Designing a minibinder for a bacterial EthD domain-containing protein

The target, a bacterial EthD domain-containing protein, has this sequence: MINLTIVLNEKPGTDRGEALRYWRETHGPIAGRIPGVRRYVQHHAVGAPEGDPPFLGVASLYFDDQEAFAAATGSPEFAAAVADVENFADPQMTTAFTEDVVVVD

The starting binder, 84 residues long, has this one: SEEEIARRFKELLEKDAEEALDRIEKFMEENGFSPEVIEAFRAFRKVVGGSSPDDLYFFLKNFFKVNIPNYLEQLEKFLEEYGQ

Folding the sequences together gives this model.
């Protein structure tokens, strides 16, 4: 199973609370329709040790393997999800494929 | 051959991945690909376009395989006409 991990940044001129609400309530269902997504987790940045959080949050989308992800990228649901990002976040994304390592359960 | 296509494509990505992706998008626009496939490629590019050359080739190959009929012929055509 692979995890598409995306750091989302604040869109200049938008209210953080409204962006997080849109992400949860509007974007979440849109991205949740991507075919082959086994698990979708939103990590909302709700604070930082000092000052404002340095990003809006982190999305984690899980697929069975790289082939399942590739198939998803050709779907209209994937295109719709990517196009919707600019409605609540900076469209520039920082992306990596990650694997979960559970140290403490 | 599939191996030769892979080698030539990886060389192109290693040289300048952003240029290679620009050329692929242009190839699709100029060779009659549907607006839906071109839109899918643009979304794909926003998500994976910054990957290492090896990973990017793997994702590109699978994108073509899933979305494009006769994808090996299309990759070969791209390399001959746009891949210098």
């Amino acid at each position: 199973m692979i995890n598409l991990t995306i750091v989302l940044n604040e869109k200049p001129g938008t209210d953080r609370g409204e962006a997080l609400r849109y992400w949860r309530e509007t974007h979440g269902p849109i991205a949740g329709r991507i075919p082959g997504v086994r698990r979708y987790v939103q990590h909302h940045a709700v604070g930082a040790p000092e000052g404002d959080p340095p990003f809006l949050g982190v999305a984690s989308l899980y697929f069975d393997d790289q082939e399942a992800f590739a198939a998803a990228t050709g779907s209209p649901e994937f295109a719709a999800a990517v196009a919707d990002v600019e409605n609540f976040a900076d469209p520039q994304m920082t992306t990596a494929f990650t694997e979960d390592v559970v140290v403490v359960d | 051959s599939e191996e030769e296509i892979a080698r030539r494509f990886k060389e192109l990505l290693e040289k300048d991945a952003e240029e290679a992706l620009d050329r692929i998008e242009k190839f699709m626009e100029e060779n009659g690909f549907s607006p839906e496939v071109i839109e899918a490629f643009r979304a794909f590019r926003k998500v994976v376009g910054g990957s290492s050359p090896d990973d990017l080739y793997f994702f590109l190959k699978n994108f073509f395989k899933v979305n494009i009929p006769n994808y090996l012929e299309q990759l070969e055509k791209f390399l001959e006409e746009y891949g210098q």

The site combines a mostly helical stretch of the target, Q66 to V82, with strand residues L4, T95 and F97 and loop residue M93. Binder helix 3 covers a hydrophobic patch that includes target L4, F69, F78 and V82, while helix 4 meets Q66, A70, A71 and F97. Every structure and binding outcome here is computed, and none is measured.

What is the expected effect of K46R/F59W, given that binder K46 rests on target V82, and F59 on target Q66, F69 and F97? Essentially none is expected, and the starting design remains the baseline, the best so far on which each new design builds. R46 and W59 keep the same partners, probably because they preserve a long basic chain and an aromatic ring.

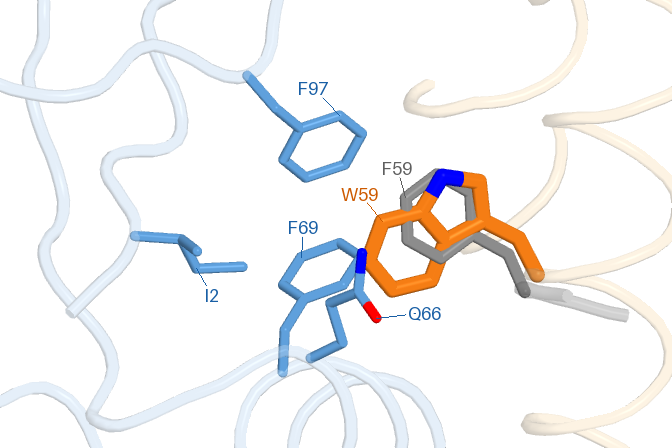
Binder F59W, with the old side chain gray and the new one orange, beside target I2, Q66, F69 and F97 in blue. Here and below, any dashes link polar atoms that lie close in one sampled model; the text goes by what most predictions agree on, which may be fewer bonds.

In helix 3, A40 touches target G74, while V47 meets target L4 and F78 and hydrogen-bonds to T95 through its backbone. Is A40N/V47I a weaker or stronger partner? Stronger, the prediction says, and it becomes the baseline. N40 touches target A79, and I47 loses the T95 bond but adds target V82 and M93. Isoleucine may cover more hydrophobic surface, although either substitution could be responsible.

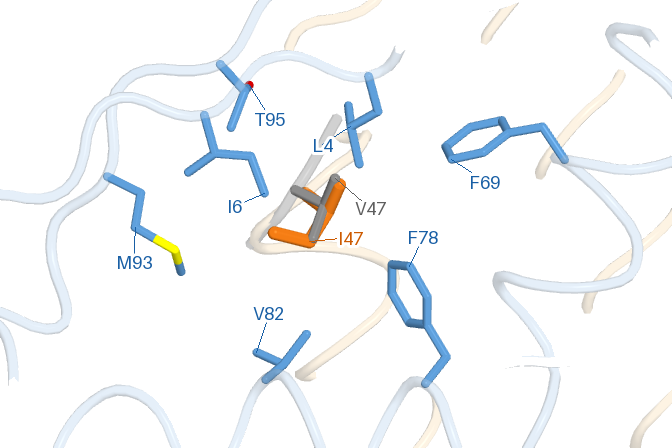
Binder V47I among target L4, I6, F69, F78, V82, M93 and T95.

Will S52P/I68K, at binder loop positions with no lasting target contact, let the binder engage more strongly? No, about as strongly in the model, so neither substitution is kept. P52 and K68 also stay off the target, which may be why the stiffer backbone and added charge are tolerated.

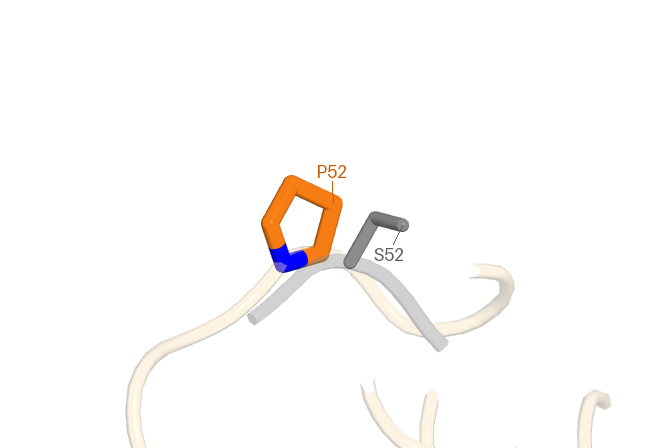
Binder S52P, with no target residue close enough to draw.

V48 in helix 3 lies against target F69, and D55 in helix 4 hydrogen-bonds to target Q66. Does V48E/D55Y improve, impair or maintain binding? It is predicted to impair it severely and is dropped. The binder can no longer be placed reliably, so its new contacts are unknown. Burying a carboxylate against phenylalanine is a plausible cost, as is disturbing the Q66 bond.

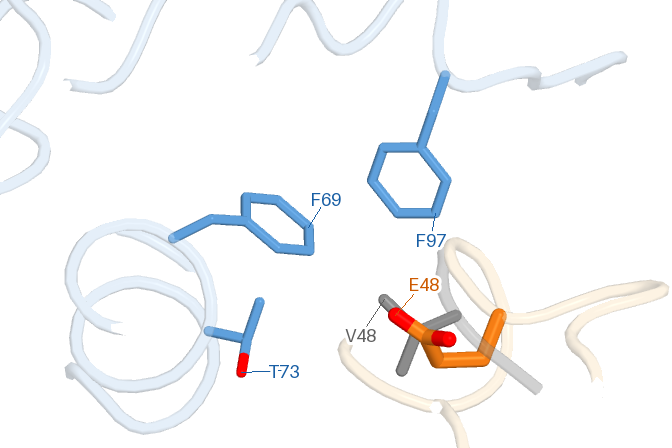
Binder V48E, laid onto the earlier design's pose, near target F69, T73 and F97.

Neither E11 in helix 1 nor V37 in helix 3 holds a target contact. Is E11A/V37E affinity-enhancing, affinity-reducing or neutral? It is computed to be affinity-enhancing, and both substitutions join the baseline. The new residues remain off the target, but helix 4 rearranges its contacts: binder N67 hydrogen-bonds to the target A70 backbone, V66 reaches A70, and F63 meets target T73, while binder F58, F59 and N62 give up some packing. The effect seems indirect, and the contacts do not reveal its cause.

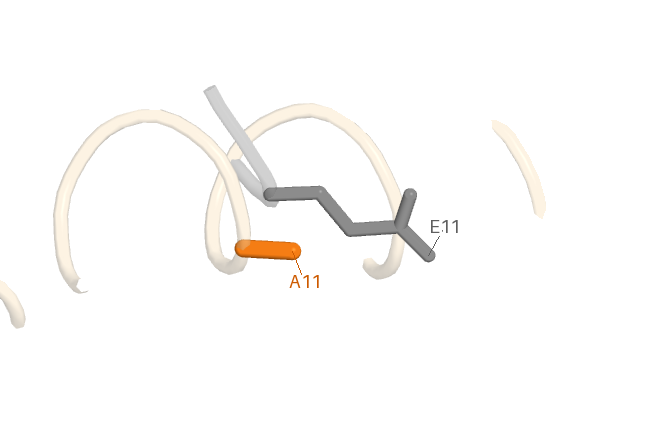
Binder E11A, with no target residue within drawing range.

What is the likely effect of N67R/E80K, which replaces that partner of the target A70 backbone and a helix 5 residue outside the interface? A large loss in predicted binding, so the baseline stands. R67 touches target G74 and bonds to its backbone instead, and binder V66 leaves A70. Arginine may be too long to reproduce the bond that asparagine makes, though the charge reversal at binder position 80 could also matter.

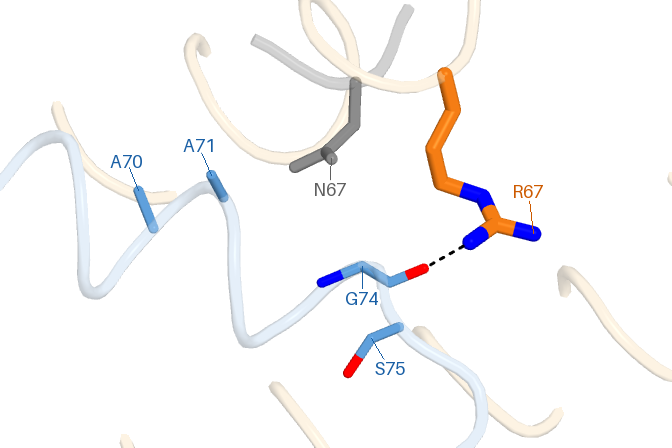
Binder N67R beside target A70, A71, G74 and S75.

Binder A43 nestles among target F78, A79 and V82, while N62 only grazes target Q66 and A70. What should we expect of A43E/N62D? It is expected to diminish binding greatly and is set aside. E43 keeps its neighbours and adds target A83, and D62 hydrogen-bonds to target Q66. Added contacts need not help: a charged group probably fits poorly where a methyl group sat among hydrophobic residues.

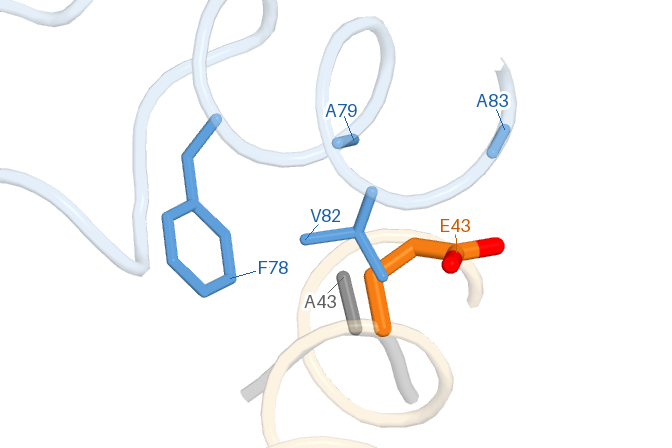
Binder A43E against target F78, A79, V82 and A83.

Is I24V/N67R a weaker or stronger partner, when I24 in helix 2 has no regular target contact and N67 bonds to the target A70 backbone? Much weaker, the model suggests, and it is not kept. R67 now bonds to the target T73 backbone and touches G74, and binder V66 again loses A70. A similar result with different companion substitutions makes N67R the likely cause.

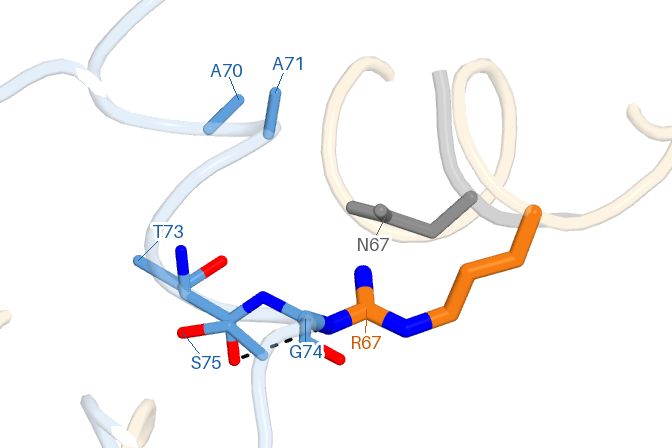
Binder N67R with target A70, A71, T73, G74 and S75.

Binder P35 in helix 3 and G83 in a loop both lack steady partners on the target. Will P35E/G83A make the binder engage more strongly? No, predicted binding is about the same, and the baseline stays. E35 and A83 remain outside the interface. Binder I47 gains a backbone bond to target T95, apparently without much benefit.

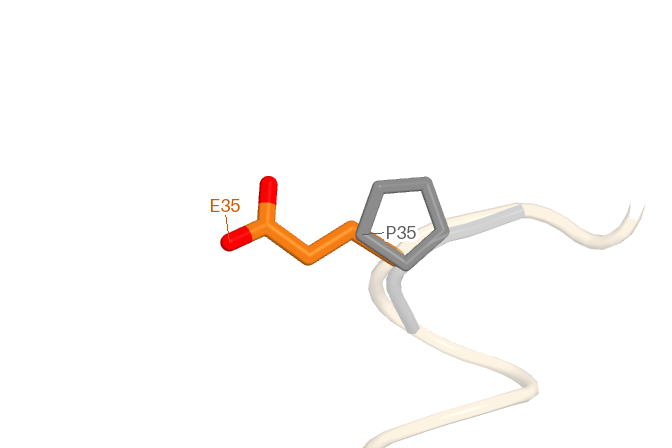
Binder P35E, with no target residue near enough to show.

In the baseline's helix 3, F44 leans on target T73, and V48 on target F69 and F97. Would you estimate that F44A/V48A improves, impairs or maintains binding? It sharply impairs modelled binding and is discarded. A44 still touches T73, but A48 has no lasting contact, and binder F59 loses F97. The shorter side chains probably leave hydrophobic space unfilled, though their shares of the loss cannot be separated.

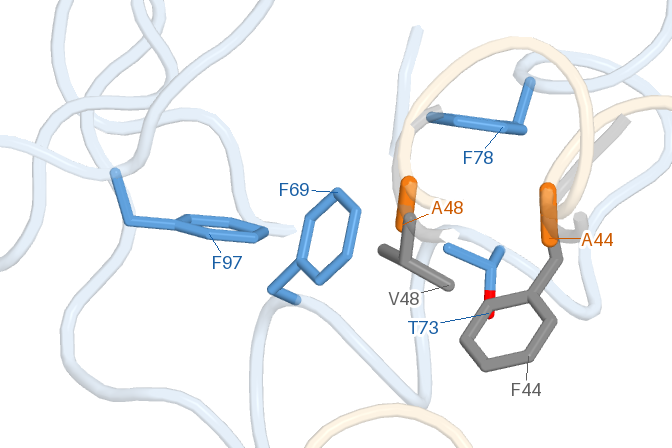
Binder F44A/V48A facing target F69, T73, F78 and F97.

How would you classify E36Y/N67S, where binder E36 skims target P76 and N67 bonds to the target A70 backbone? It is strongly affinity-reducing in the prediction, so the baseline holds. Y36 finds no steady partner, and S67 loses the bond and merely brushes target G74. Serine can form hydrogen bonds, but it may be too short to make this one.

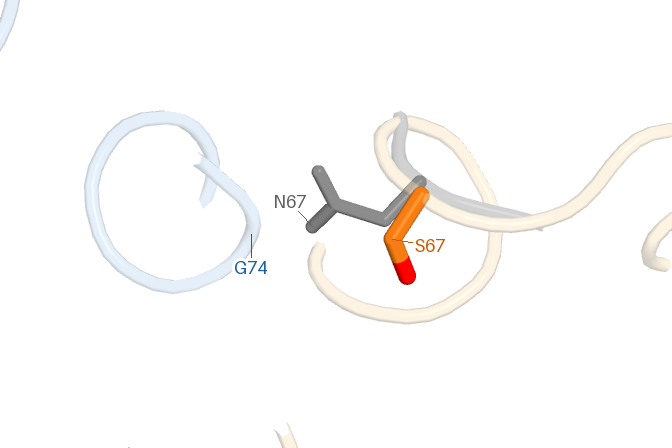
Binder N67S near target G74, with the old binder laid onto the new pose.

Binder E39 lightly touches target A79, and A43 sits against target F78, A79 and V82. What is E39I/A43R likely to do? A large loss in binding is predicted, and the design is dropped. No trustworthy pose emerges from which to read contacts. Together with the A43E design, this suggests that position 43 cannot accommodate a long side chain of either charge, although neither substitution is tested alone.

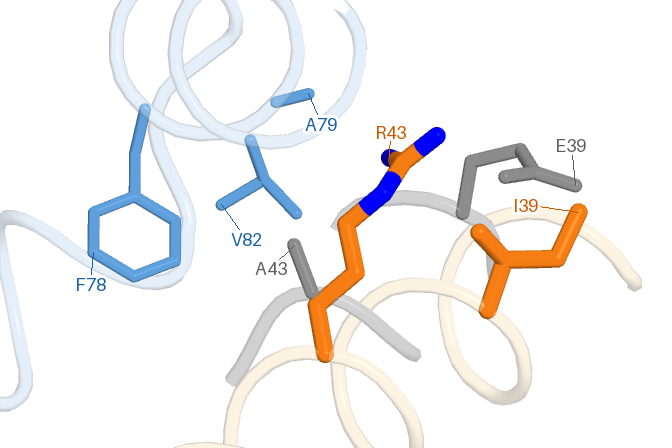
Binder E39I/A43R with target F78, A79 and V82.

What is the expected effect of N62F/V66I in helix 4, where N62 grazes target Q66 and A70, and binder V66 covers target A70 and A71? It is expected to diminish binding and is not carried forward. F62 presses on target Q66 and E67, and I66 also reaches E67, but binder F59 loses target F69 and F63 loses target G74. Extra bulk at this polar edge may loosen packing elsewhere.

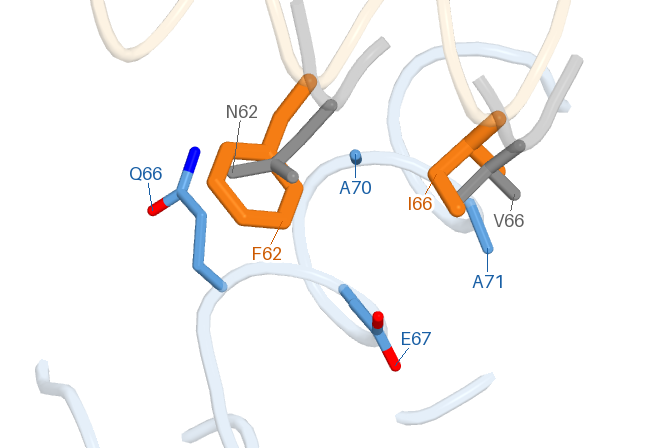
Binder N62F/V66I beside target Q66, E67, A70 and A71.

In the baseline, binder N40 touches target G74 and bonds to its backbone, while N62 hardly reaches target Q66 and A70. Does N40R/N62Y make a weaker or stronger partner? Far weaker, by prediction, so both asparagines stay. R40 lies along target G74, S75 and P76 without the bond, and Y62 meets target E67 and A70. The lost bond, the bulky ring or both may be to blame.

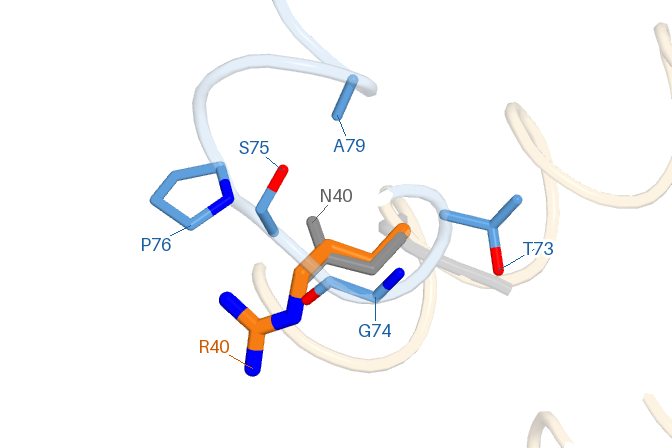
Binder N40R near target T73, G74, S75, P76 and A79.

Will E36A/N67I strengthen engagement, replacing the binder's faint contact with target P76 and its partner for the target A70 backbone? No, the binder is modelled to engage less strongly, and the baseline is unchanged. A36 has no steady contact, I67 scarcely reaches target G74, and the bond from binder N40 moves from target G74 to T73. An isoleucine side chain cannot hydrogen-bond to A70, which probably contributes.

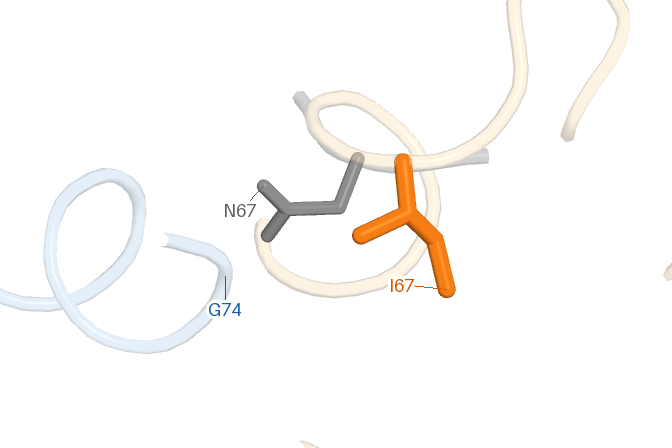
Binder N67I by target G74, with the old binder superimposed on the new pose.

Binder N40 bonds to the target G74 backbone, and I47 contacts target L4, F78 and V82. Does N40R/I47V improve, impair or maintain binding? It likely impairs it, according to the model, and is left behind. R40 again trades the bond for contact along target G74, S75 and P76, while V47 falls short of V82. The recurrence casts suspicion on N40R without isolating it.

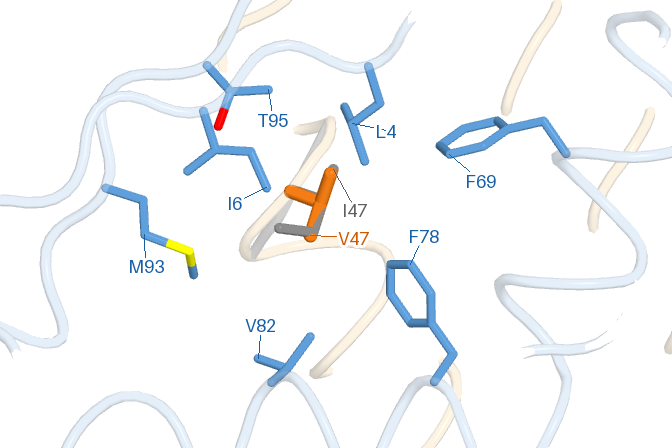
Binder I47V among target L4, I6, F69, F78, V82, M93 and T95.

Is I47V/F59Y affinity-enhancing, affinity-reducing or neutral, with binder I47 on target L4, F78 and V82, and F59 on target Q66, F69 and F97? It is predicted to be affinity-enhancing and becomes the baseline. V47 gives up V82, but its backbone bonds to target T95, and Y59 keeps only F97. Tyrosine's hydroxyl may suit the border of the patch, but the contacts do not clearly explain the gain, and neither substitution can take sole credit.

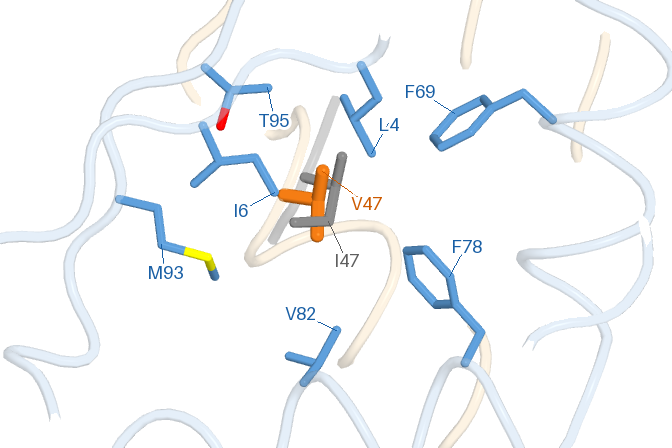
Binder I47V shown with target L4, I6, F69, F78, V82, M93 and T95.

What is the likely effect of Y59F/N62T, given that binder Y59 rests on target F97 and N62 skims target Q66 and A70? A large loss in computed binding, so it is not adopted. F59 contacts target Q66 and F97, and T62 settles against target Q66, E67 and A70. As with the other replacements for N62, closer contact at this edge may be unhelpful, though removing the tyrosine hydroxyl could contribute too.

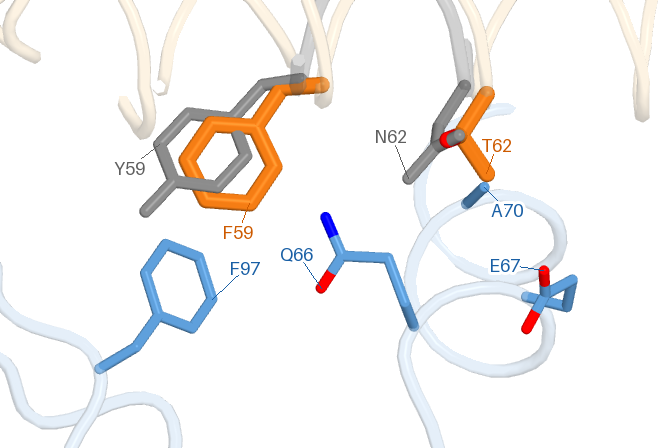
Binder Y59F/N62T beside target Q66, E67, A70 and F97.

The best design overall carries E11A/V37E/A40N/F59Y, with position 47 back at valine. It is predicted to bind far better than the start, and its interface is modelled with confidence.

Its sequence is: SEEEIARRFKALLEKDAEEALDRIEKFMEENGFSPEEIENFRAFRKVVGGSSPDDLYFYLKNFFKVNIPNYLEQLEKFLEEYGQ

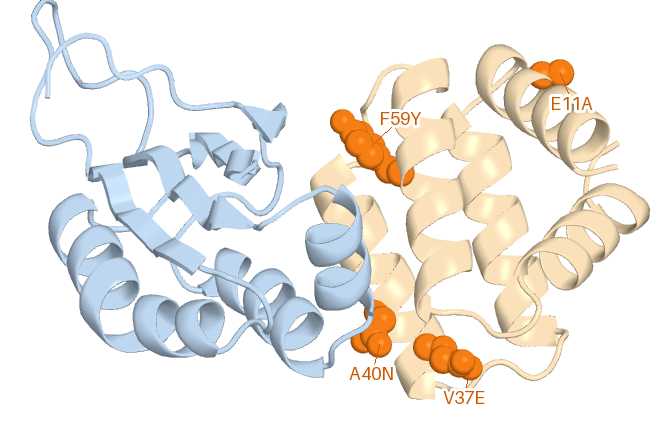
The whole final complex, target pale blue and binder pale orange, with side chains that differ from the start as orange spheres.

Against this target, the predictions favor a closely fitted hydrophobic face on binder helix 3. That means a small A43 against target F78, A79 and V82, valine or isoleucine at 47 against target L4 and F78, F44 on target T73, and V48 on target F69 and F97. Lysine or arginine serves at 46, beside target V82. Helix 4 supplies an aromatic ring at 59, tyrosine in the best design, for target F97, along with F58 on target Q66, F63 on target T73 and V66 on target A70 and A71.

Around that core, they favor asparagines at binder positions 40 and 67, which bond to the target backbone at G74 and A70, and at 62, which stays in only light contact. They also favor the pair A11 and E37 outside the interface. Because the substitutions come in pairs, the warnings are inferences: avoid long charged side chains at 40, 43 and 67, a charge at 48, shrinking 44 and 48 together, giving up the N67 bond, and replacing N62 to gain closer contact.